# Side-chain replacements in a minibinder against a DUF1904 protein

A loop tyrosine was the most distinctive residue of the binding site on the target, a DUF1904 domain-containing protein from Pseudomonadota. Its aromatic ring stood out on a largely polar surface of loops and helices. The binder had 73 residues and three helices.

Target sequence: MPVIKIFYSETLDAAVREQNETIQAGLEHMMREVLQADPAKCQVVFSCSTFVTPLPVYVDMQFRANEYRQGAVIETAMDKIVDVVGKALSTGIRIRAFAIDQSTLYARDVD

Starting binder: PSDAEIRQQAFEEAKAALSRGAPSDGFMGREFAQASPEQKEQRVQKLAQAIYDAVKRRFEREAAGGSPPSSAD

Predicted structure:
Amino acid sequence: MPVIKIFYSETLDAAVREQNETIQAGLEHMMREVLQADPAKCQVVFSCSTFVTPLPVYVDMQFRANEYRQGAVIETAMDKIVDVVGKALSTGIRIRAFAIDQSTLYARDVD
Amino acid sequence: PSDAEIRQQAFEEAKAALSRGAPSDGFMGREFAQASPEQKEQRVQKLAQAIYDAVKRRFEREAAGGSPPSSAD
Repeated sequence: MPVIKIFYSETLDAAVREQNETIQAGLEHMMREVLQADPAKCQVVFSCSTFVTPLPVYVDMQFRANEYRQGAVIETAMDKIVDVVGKALSTGIRIRAFAIDQSTLYARDVD
Repeated sequence: PSDAEIRQQAFEEAKAALSRGAPSDGFMGREFAQASPEQKEQRVQKLAQAIYDAVKRRFEREAAGGSPPSSAD
């Protein structure tokens, strides 16, 4: 973790299929450089939905909270998401960022 | 704000952020604490550049009339 989930209206499906590798690369770069995340723990998920409101793209970003990940760091991360996703899909984006307290985070990776 | 002011603010914010602590998702804090002064400065400059680029891109969007609605809900 971090994880960036991109929910998009099916009307954008062709654009997402064309652009998903570019978007994933840009967001993985941001998570390494801005969030200072371990590349092995970064995840980007694309989810096509019949209808997404109030804007045709909703981005949900979740990350472990720490003293580094606040203020300008998170604002920069959100600005980068807007630049990468909004430019690639030529659309408006609703974005929400959630800092998860480590004491409340339960996680497993099972091979 | 001038380009120079944006750059200085980005630098100060980057330095403040990196001095506060390591991200829990990686070993950046341990690596940073053990880093040479040159390595620390490189990390500060890299983050400052990312902040600066994001701010400049945001101003470009606003100049093109693309300010998004408030997200204060």

All structures and binding outcomes here were computed predictions, not measurements.

In the starting model, binder Ala17, Leu18, Pro23 and Leu47 gathered around that tyrosine, target Tyr68, while binder helix 3 ran past target Glu33, Thr76, Asp79 and Asp83. Each mutant was made from, and compared with, the best binder so far, called the template.

## 1. Arginine 57 to lysine

Changing arginine 57 to lysine in binder helix 3 was predicted to be tolerated, with about the same rank. The arginine had rested against target Asp83, and lysine kept that contact while adding a salt bridge. The new charge pair brought no evident benefit, so the starting design remained the template.

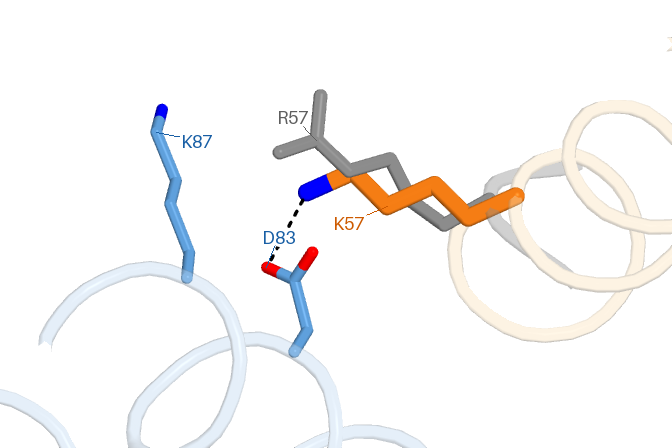
Arginine 57 to lysine, with the old side chain in gray, the new one in orange, and target Asp83 and Lys87 in blue. Here and below, any dashes link polar atoms that lie close in one sampled model; the text follows the consensus of the predictions, so the two can differ.

## 2. Aspartate 53 to tyrosine and arginine 57 to tyrosine

The mutant combining aspartate 53 to tyrosine with arginine 57 to tyrosine ranked lower. In the template, these helix 3 residues had grazed target Lys80 and leaned on target Asp83, respectively. The mutant could not be placed reliably on the target, leaving its contacts and each tyrosine's share of the loss unknown.

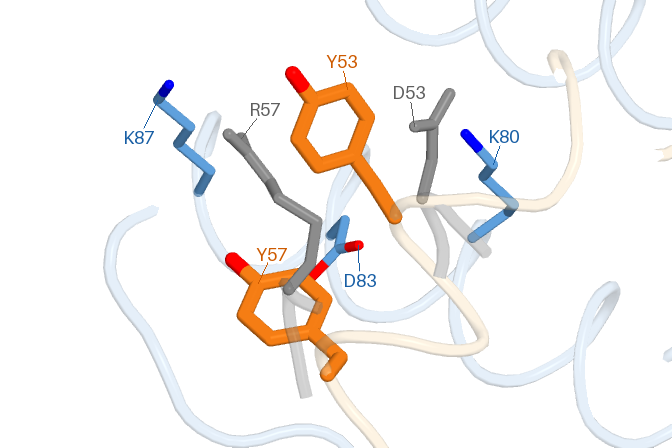
Aspartate 53 to tyrosine and arginine 57 to tyrosine, overlaid on the earlier design's pose, with target Lys80, Asp83 and Lys87.

## 3. Leucine 47 to tyrosine

The replacement of leucine 47 by tyrosine was predicted to be severely damaging. From helix 3, the leucine had packed against target Tyr68. No trustworthy arrangement emerged for the mutant, so it was only an inference that a larger, rigid ring with a polar tip fitted this space poorly.

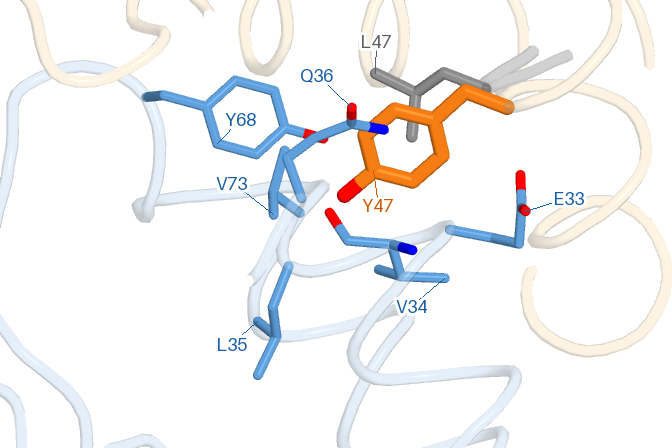
Leucine 47 to tyrosine, overlaid on the earlier design's pose, with target Glu33, Val34, Leu35, Gln36, Tyr68 and Val73.

## 4. Glycine 21 to leucine

Changing glycine 21 to leucine, in the loop after helix 1, was predicted to boost binding greatly. Glycine had scarcely reached target Tyr68, whereas leucine lay against both target Tyr68 and Gln36. Its branched hydrocarbon probably covered surface that glycine had left open.

Nearby, binder Leu18, Asp25 and Met28 gained contacts with target Gln36, Asn66 and Ala37, respectively. Binder Arg20 lost touch with target Gln70, as did binder Pro23 with target Tyr68, and binder Asp25 gave up its salt bridge to target Arg64. This mutant became the template.

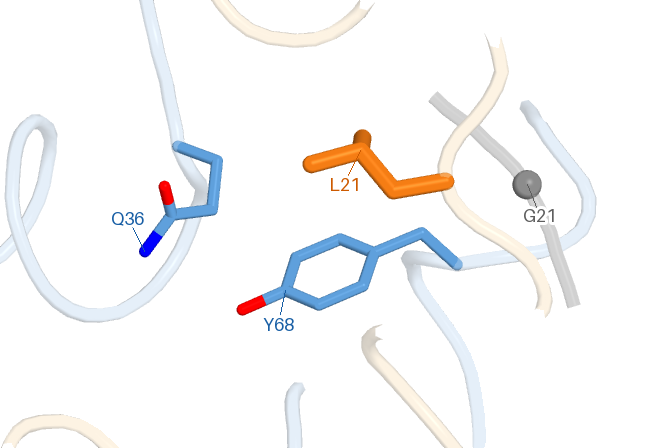
Glycine 21 to leucine, with target Gln36 and Tyr68.

## 5. Isoleucine 51 to serine

Predicted binding was weaker after changing isoleucine 51 to serine in helix 3. Isoleucine had packed against target Thr76, and serine hydrogen-bonded to it instead. Binder Glu13 also left target Ala72, binder Arg58 lost its salt bridge to target Asp79, and binder Asp53 approached the similarly charged target Asp83. The hydrogen bond apparently could not repay the lost nonpolar packing and these wider shifts.

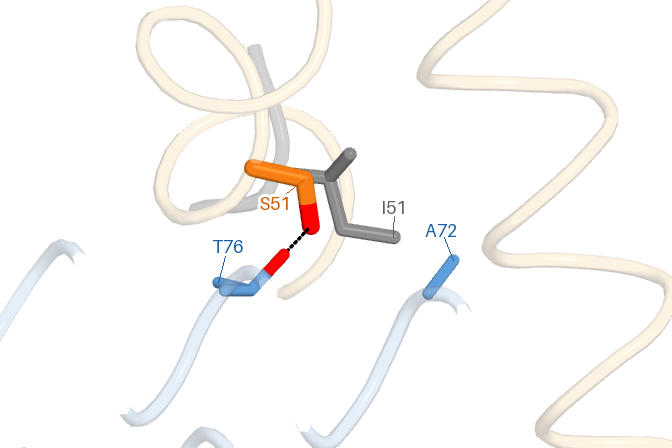
Isoleucine 51 to serine, with target Ala72 and Thr76.

## 6. Arginine 43 to glycine

Converting arginine 43 to glycine was predicted to destabilize the complex substantially. The arginine had reached from helix 3 to hydrogen-bond with target Gln36. Glycine made no lasting contact, and binder Leu18 also came away from that glutamine. Both losses probably mattered, and glycine's flexibility may have loosened the helix as well.

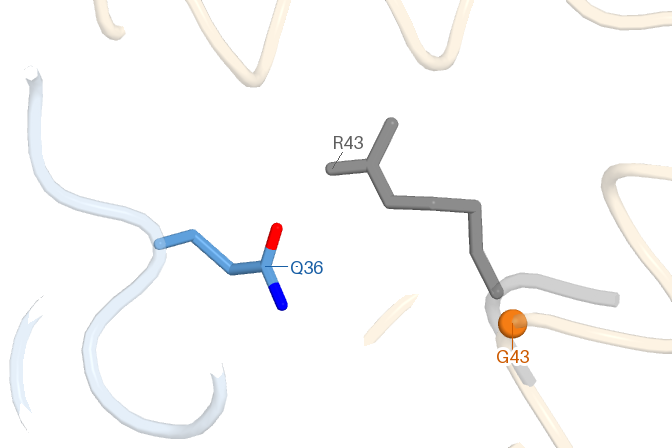
Arginine 43 to glycine, with target Gln36.

## 7. Arginine 57 to histidine

Changing arginine 57 to histidine left predicted binding essentially unchanged. In this template, the arginine formed a salt bridge with target Asp83 but also sat near the positive target Lys87. Histidine kept the packing against that aspartate and hydrogen-bonded to it. Losing an attraction and a repulsion together may have balanced out, and the template kept Arg57.

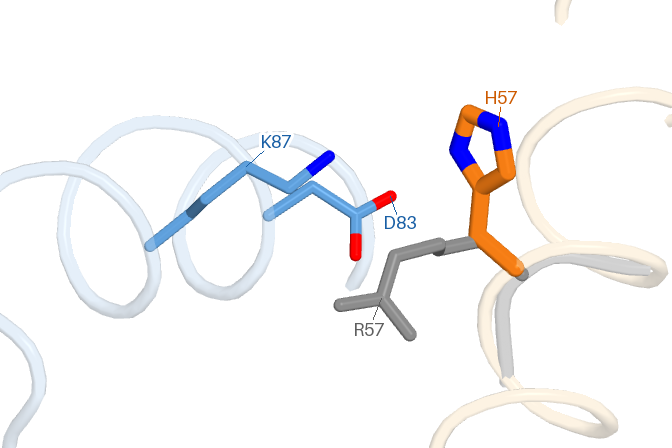
Arginine 57 to histidine, with target Asp83 and Lys87.

## 8. Leucine 21 to tyrosine and arginine 43 to threonine

Together, leucine 21 to tyrosine and arginine 43 to threonine were predicted to diminish binding sharply. Binder Tyr21 still lay against target Gln36 and Tyr68, and added a hydrogen bond to the glutamine's backbone. The short threonine, however, only brushed target Gln36, losing the arginine's hydrogen bond, and binder Leu18 again withdrew. The resemblance to mutant 6 suggested that removing Arg43 was costly, although the tyrosine's own effect was not isolated.

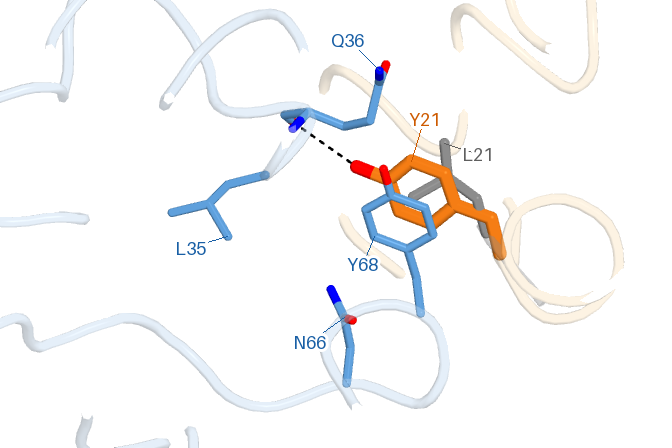
Leucine 21 to tyrosine, with target Leu35, Gln36, Asn66 and Tyr68.

## 9. Alanine 54 to lysine

The alanine 54 to lysine mutant ranked far lower. Alanine's methyl group had nestled against target Thr76 and Asp79. Lysine instead reached target Glu75 and formed a salt bridge with target Asp79, while binder Arg58 lost its own bridge to that aspartate and binder Glu13 left target Ala72. The long side chain seemed to disturb the close fit of helix 3 while merely exchanging one charge pair for another.

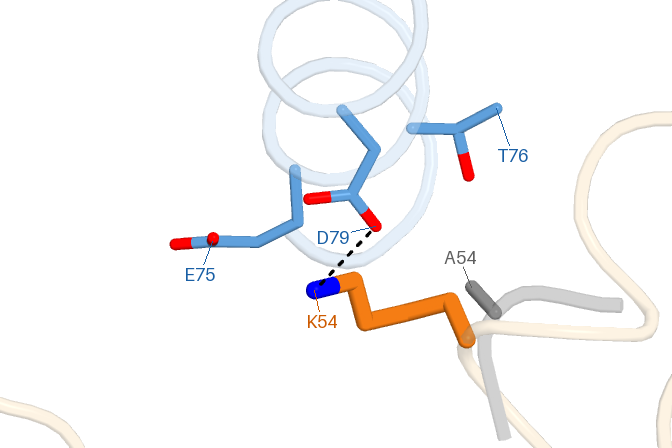
Alanine 54 to lysine, with the old binder overlaid on the new pose beside target Glu75, Thr76 and Asp79.

## 10. Alanine 50 to glutamate

Changing alanine 50 to glutamate in helix 3 was predicted to be advantageous. Alanine had only skimmed target Val34 and Thr76. Glutamate packed against target Glu33, Val34 and Lys80, hydrogen-bonded to target His29, and made both a salt bridge and a backbone hydrogen bond with target Lys80. Its length and negative charge appeared to suit polar partners beyond alanine's reach. Glu50 joined Leu21 in the template.

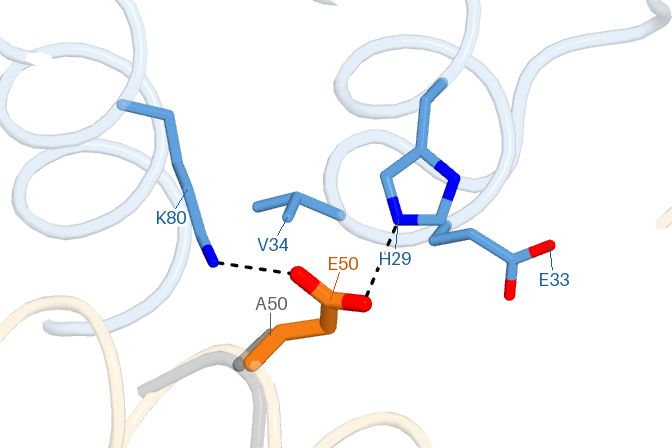
Alanine 50 to glutamate, with target His29, Glu33, Val34 and Lys80.

## 11. Phenylalanine 27 to glutamate

In helix 2, phenylalanine 27 to glutamate was predicted to be tolerated, without a gain. The ring had made only glancing contact with target Asp38. Glutamate put a like charge near that aspartate, and binder Glu50 lost its backbone hydrogen bond with target Lys80. These contacts did not explain the steady rank. The template was retained.

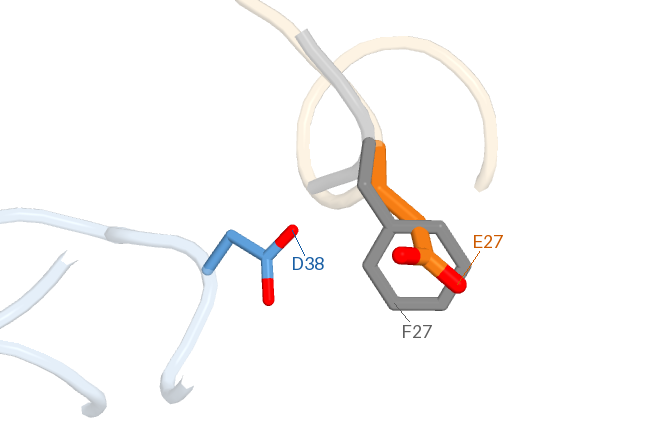
Phenylalanine 27 to glutamate, with target Asp38.

## 12. Phenylalanine 27 to proline and arginine 57 to asparagine

Pairing phenylalanine 27 to proline with arginine 57 to asparagine was predicted to stabilize the complex. Proline settled against target Asp38, which the phenylalanine had hardly met. Asparagine stayed against target Asp83, trading the salt bridge for a hydrogen bond and removing the positive charge near target Lys87. Histidine had made similar contacts without a gain, but neither new replacement was tested alone, so the credit could not be assigned. Both entered the template.

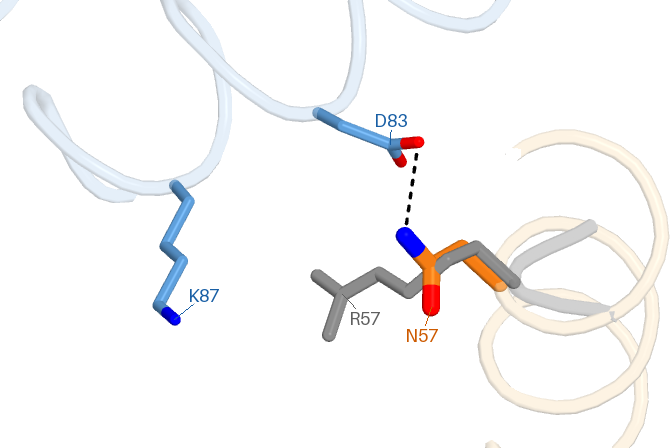
Arginine 57 to asparagine, with target Asp83 and Lys87.

## 13. Isoleucine 51 to tyrosine and arginine 61 to methionine

With isoleucine 51 to tyrosine and arginine 61 to methionine, both in helix 3, predicted binding was much weaker. Tyrosine still touched target Thr76, but methionine kept neither the arginine's packing against target Val82 nor its salt bridge to target Asp83. Binder Glu50 and Asn57 lost hydrogen bonds, and binder Ala54 parted from target Asp79. A bulky ring, a missing charge or both may have unseated the helix.

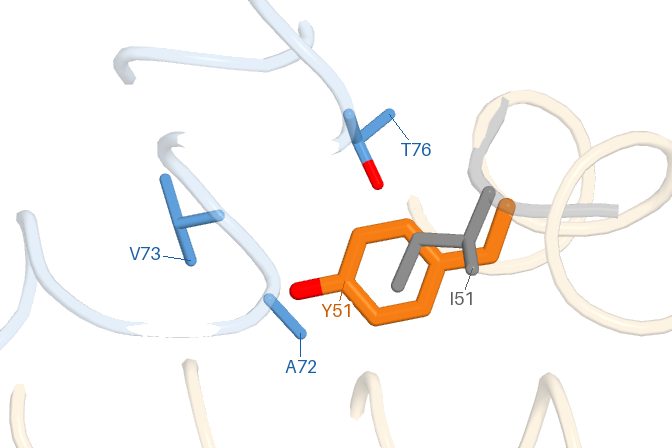
Isoleucine 51 to tyrosine, with target Ala72, Val73 and Thr76.

## 14. Leucine 21 to glycine

Returning leucine 21 to glycine was predicted to diminish binding. The position lost its hold on target Gln36 and Tyr68, and binder Leu18 and Asp25 slipped from target Gln36 and Asn66, respectively. New contacts from binder Arg20 and Pro23 evidently did not compensate. This agreed with mutant 4, although the effect was smaller.

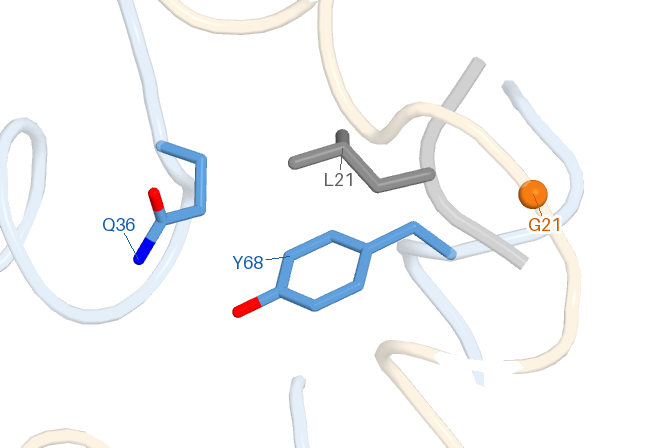
Leucine 21 to glycine, with target Gln36 and Tyr68.

## 15. Glutamate 13 to isoleucine and arginine 61 to valine

The mutant carrying glutamate 13 to isoleucine and arginine 61 to valine ranked lower. In helix 1, isoleucine preserved the contact with target Ala72. Valine, short and uncharged, lost the arginine's contacts with target Val82 and Asp83. That loss, shared with mutant 13, was a plausible cause, though position 61 was never changed alone.

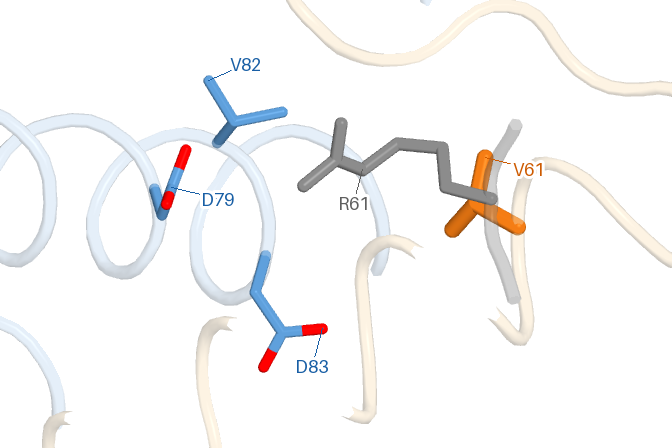
Arginine 61 to valine, with target Asp79, Val82 and Asp83.

## 16. Alanine 54 to glycine

Changing alanine 54 to glycine was predicted to be damaging. Without the methyl group, the position lost target Thr76 and scarcely met target Asp79. Binder Glu13 left target Ala72, and binder Glu50 and Asn57 lost hydrogen bonds. Taken with the lysine result, this suggested a snug space suited to a small, helix-favoring side chain.

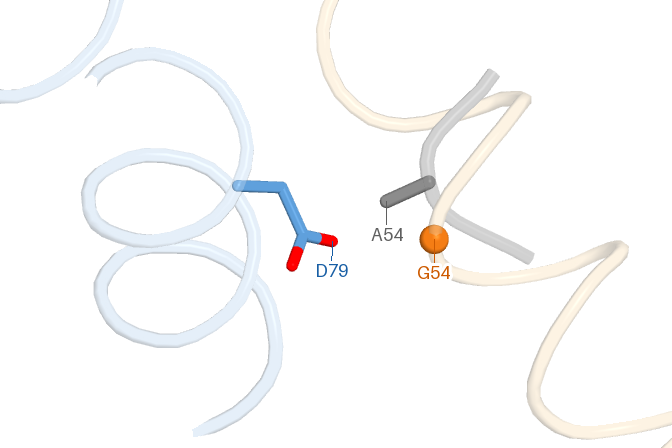
Alanine 54 to glycine, with the old binder overlaid on the new pose beside target Asp79.

## 17. Arginine 20 to glutamine

The arginine 20 to glutamine mutant ranked about level with the template. In helix 1, glutamine stayed against target Glu67 but lacked the arginine's hydrogen bond to that residue's backbone. A new hydrogen bond between binder Asp25 and target Asn66 may have offset the loss. The replacement was not carried forward.

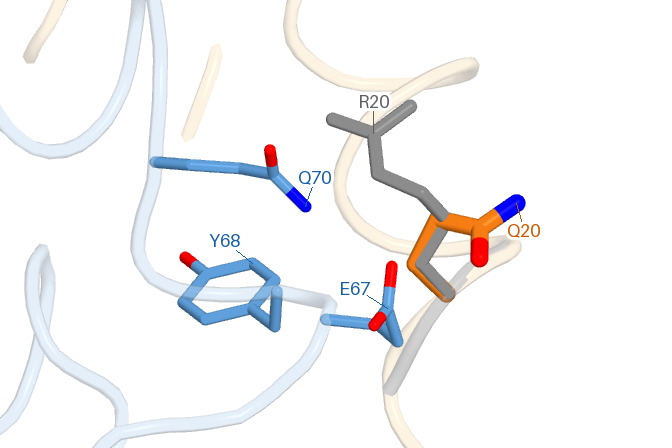
Arginine 20 to glutamine, with target Glu67, Tyr68 and Gln70.

## The final template

Mutant 12 was the best of the series, ranking far higher than the start, with a confidently predicted interface. It carried glycine 21 to leucine, phenylalanine 27 to proline, alanine 50 to glutamate and arginine 57 to asparagine.

Final binder: PSDAEIRQQAFEEAKAALSRLAPSDGPMGREFAQASPEQKEQRVQKLAQEIYDAVKNRFEREAAGGSPPSSAD

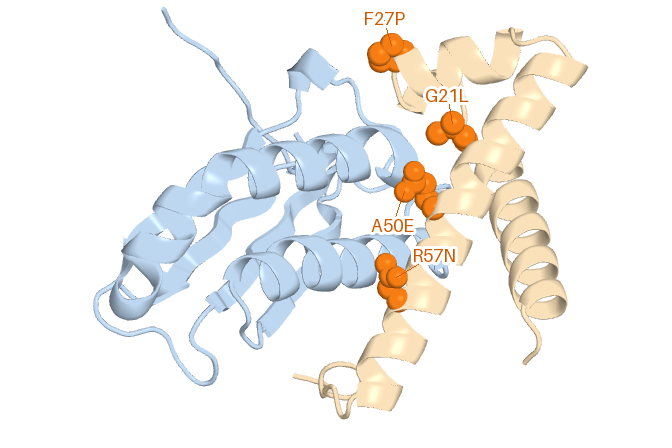
The whole final complex, with the target in pale blue, the binder in pale orange, and side chains that differ from the start as orange spheres.

## What the predictions favored

Around target Tyr68 and Gln36, the predictions favored aliphatic packing from binder Leu21 and Leu47, together with a long hydrogen-bond donor, binder Arg43. Along binder helix 3, they favored glutamate at 50 facing target His29 and Lys80, then a branched nonpolar isoleucine at 51 and a small alanine at 54 against target Thr76. A positive Arg61 on the binder, facing target Asp83, also appeared useful, though only paired replacements supported it.

Binder positions 20, 27 and 57 were more permissive, with Pro27 and Asn57 favored as a pair. The predictions argued against glycine at binder positions 21, 43 or 54, tyrosine at 47, serine at 51, lysine at 54, and paired tyrosines at 53 and 57. A new hydrogen bond or salt bridge was not favored when it came at the expense of close packing against target Thr76.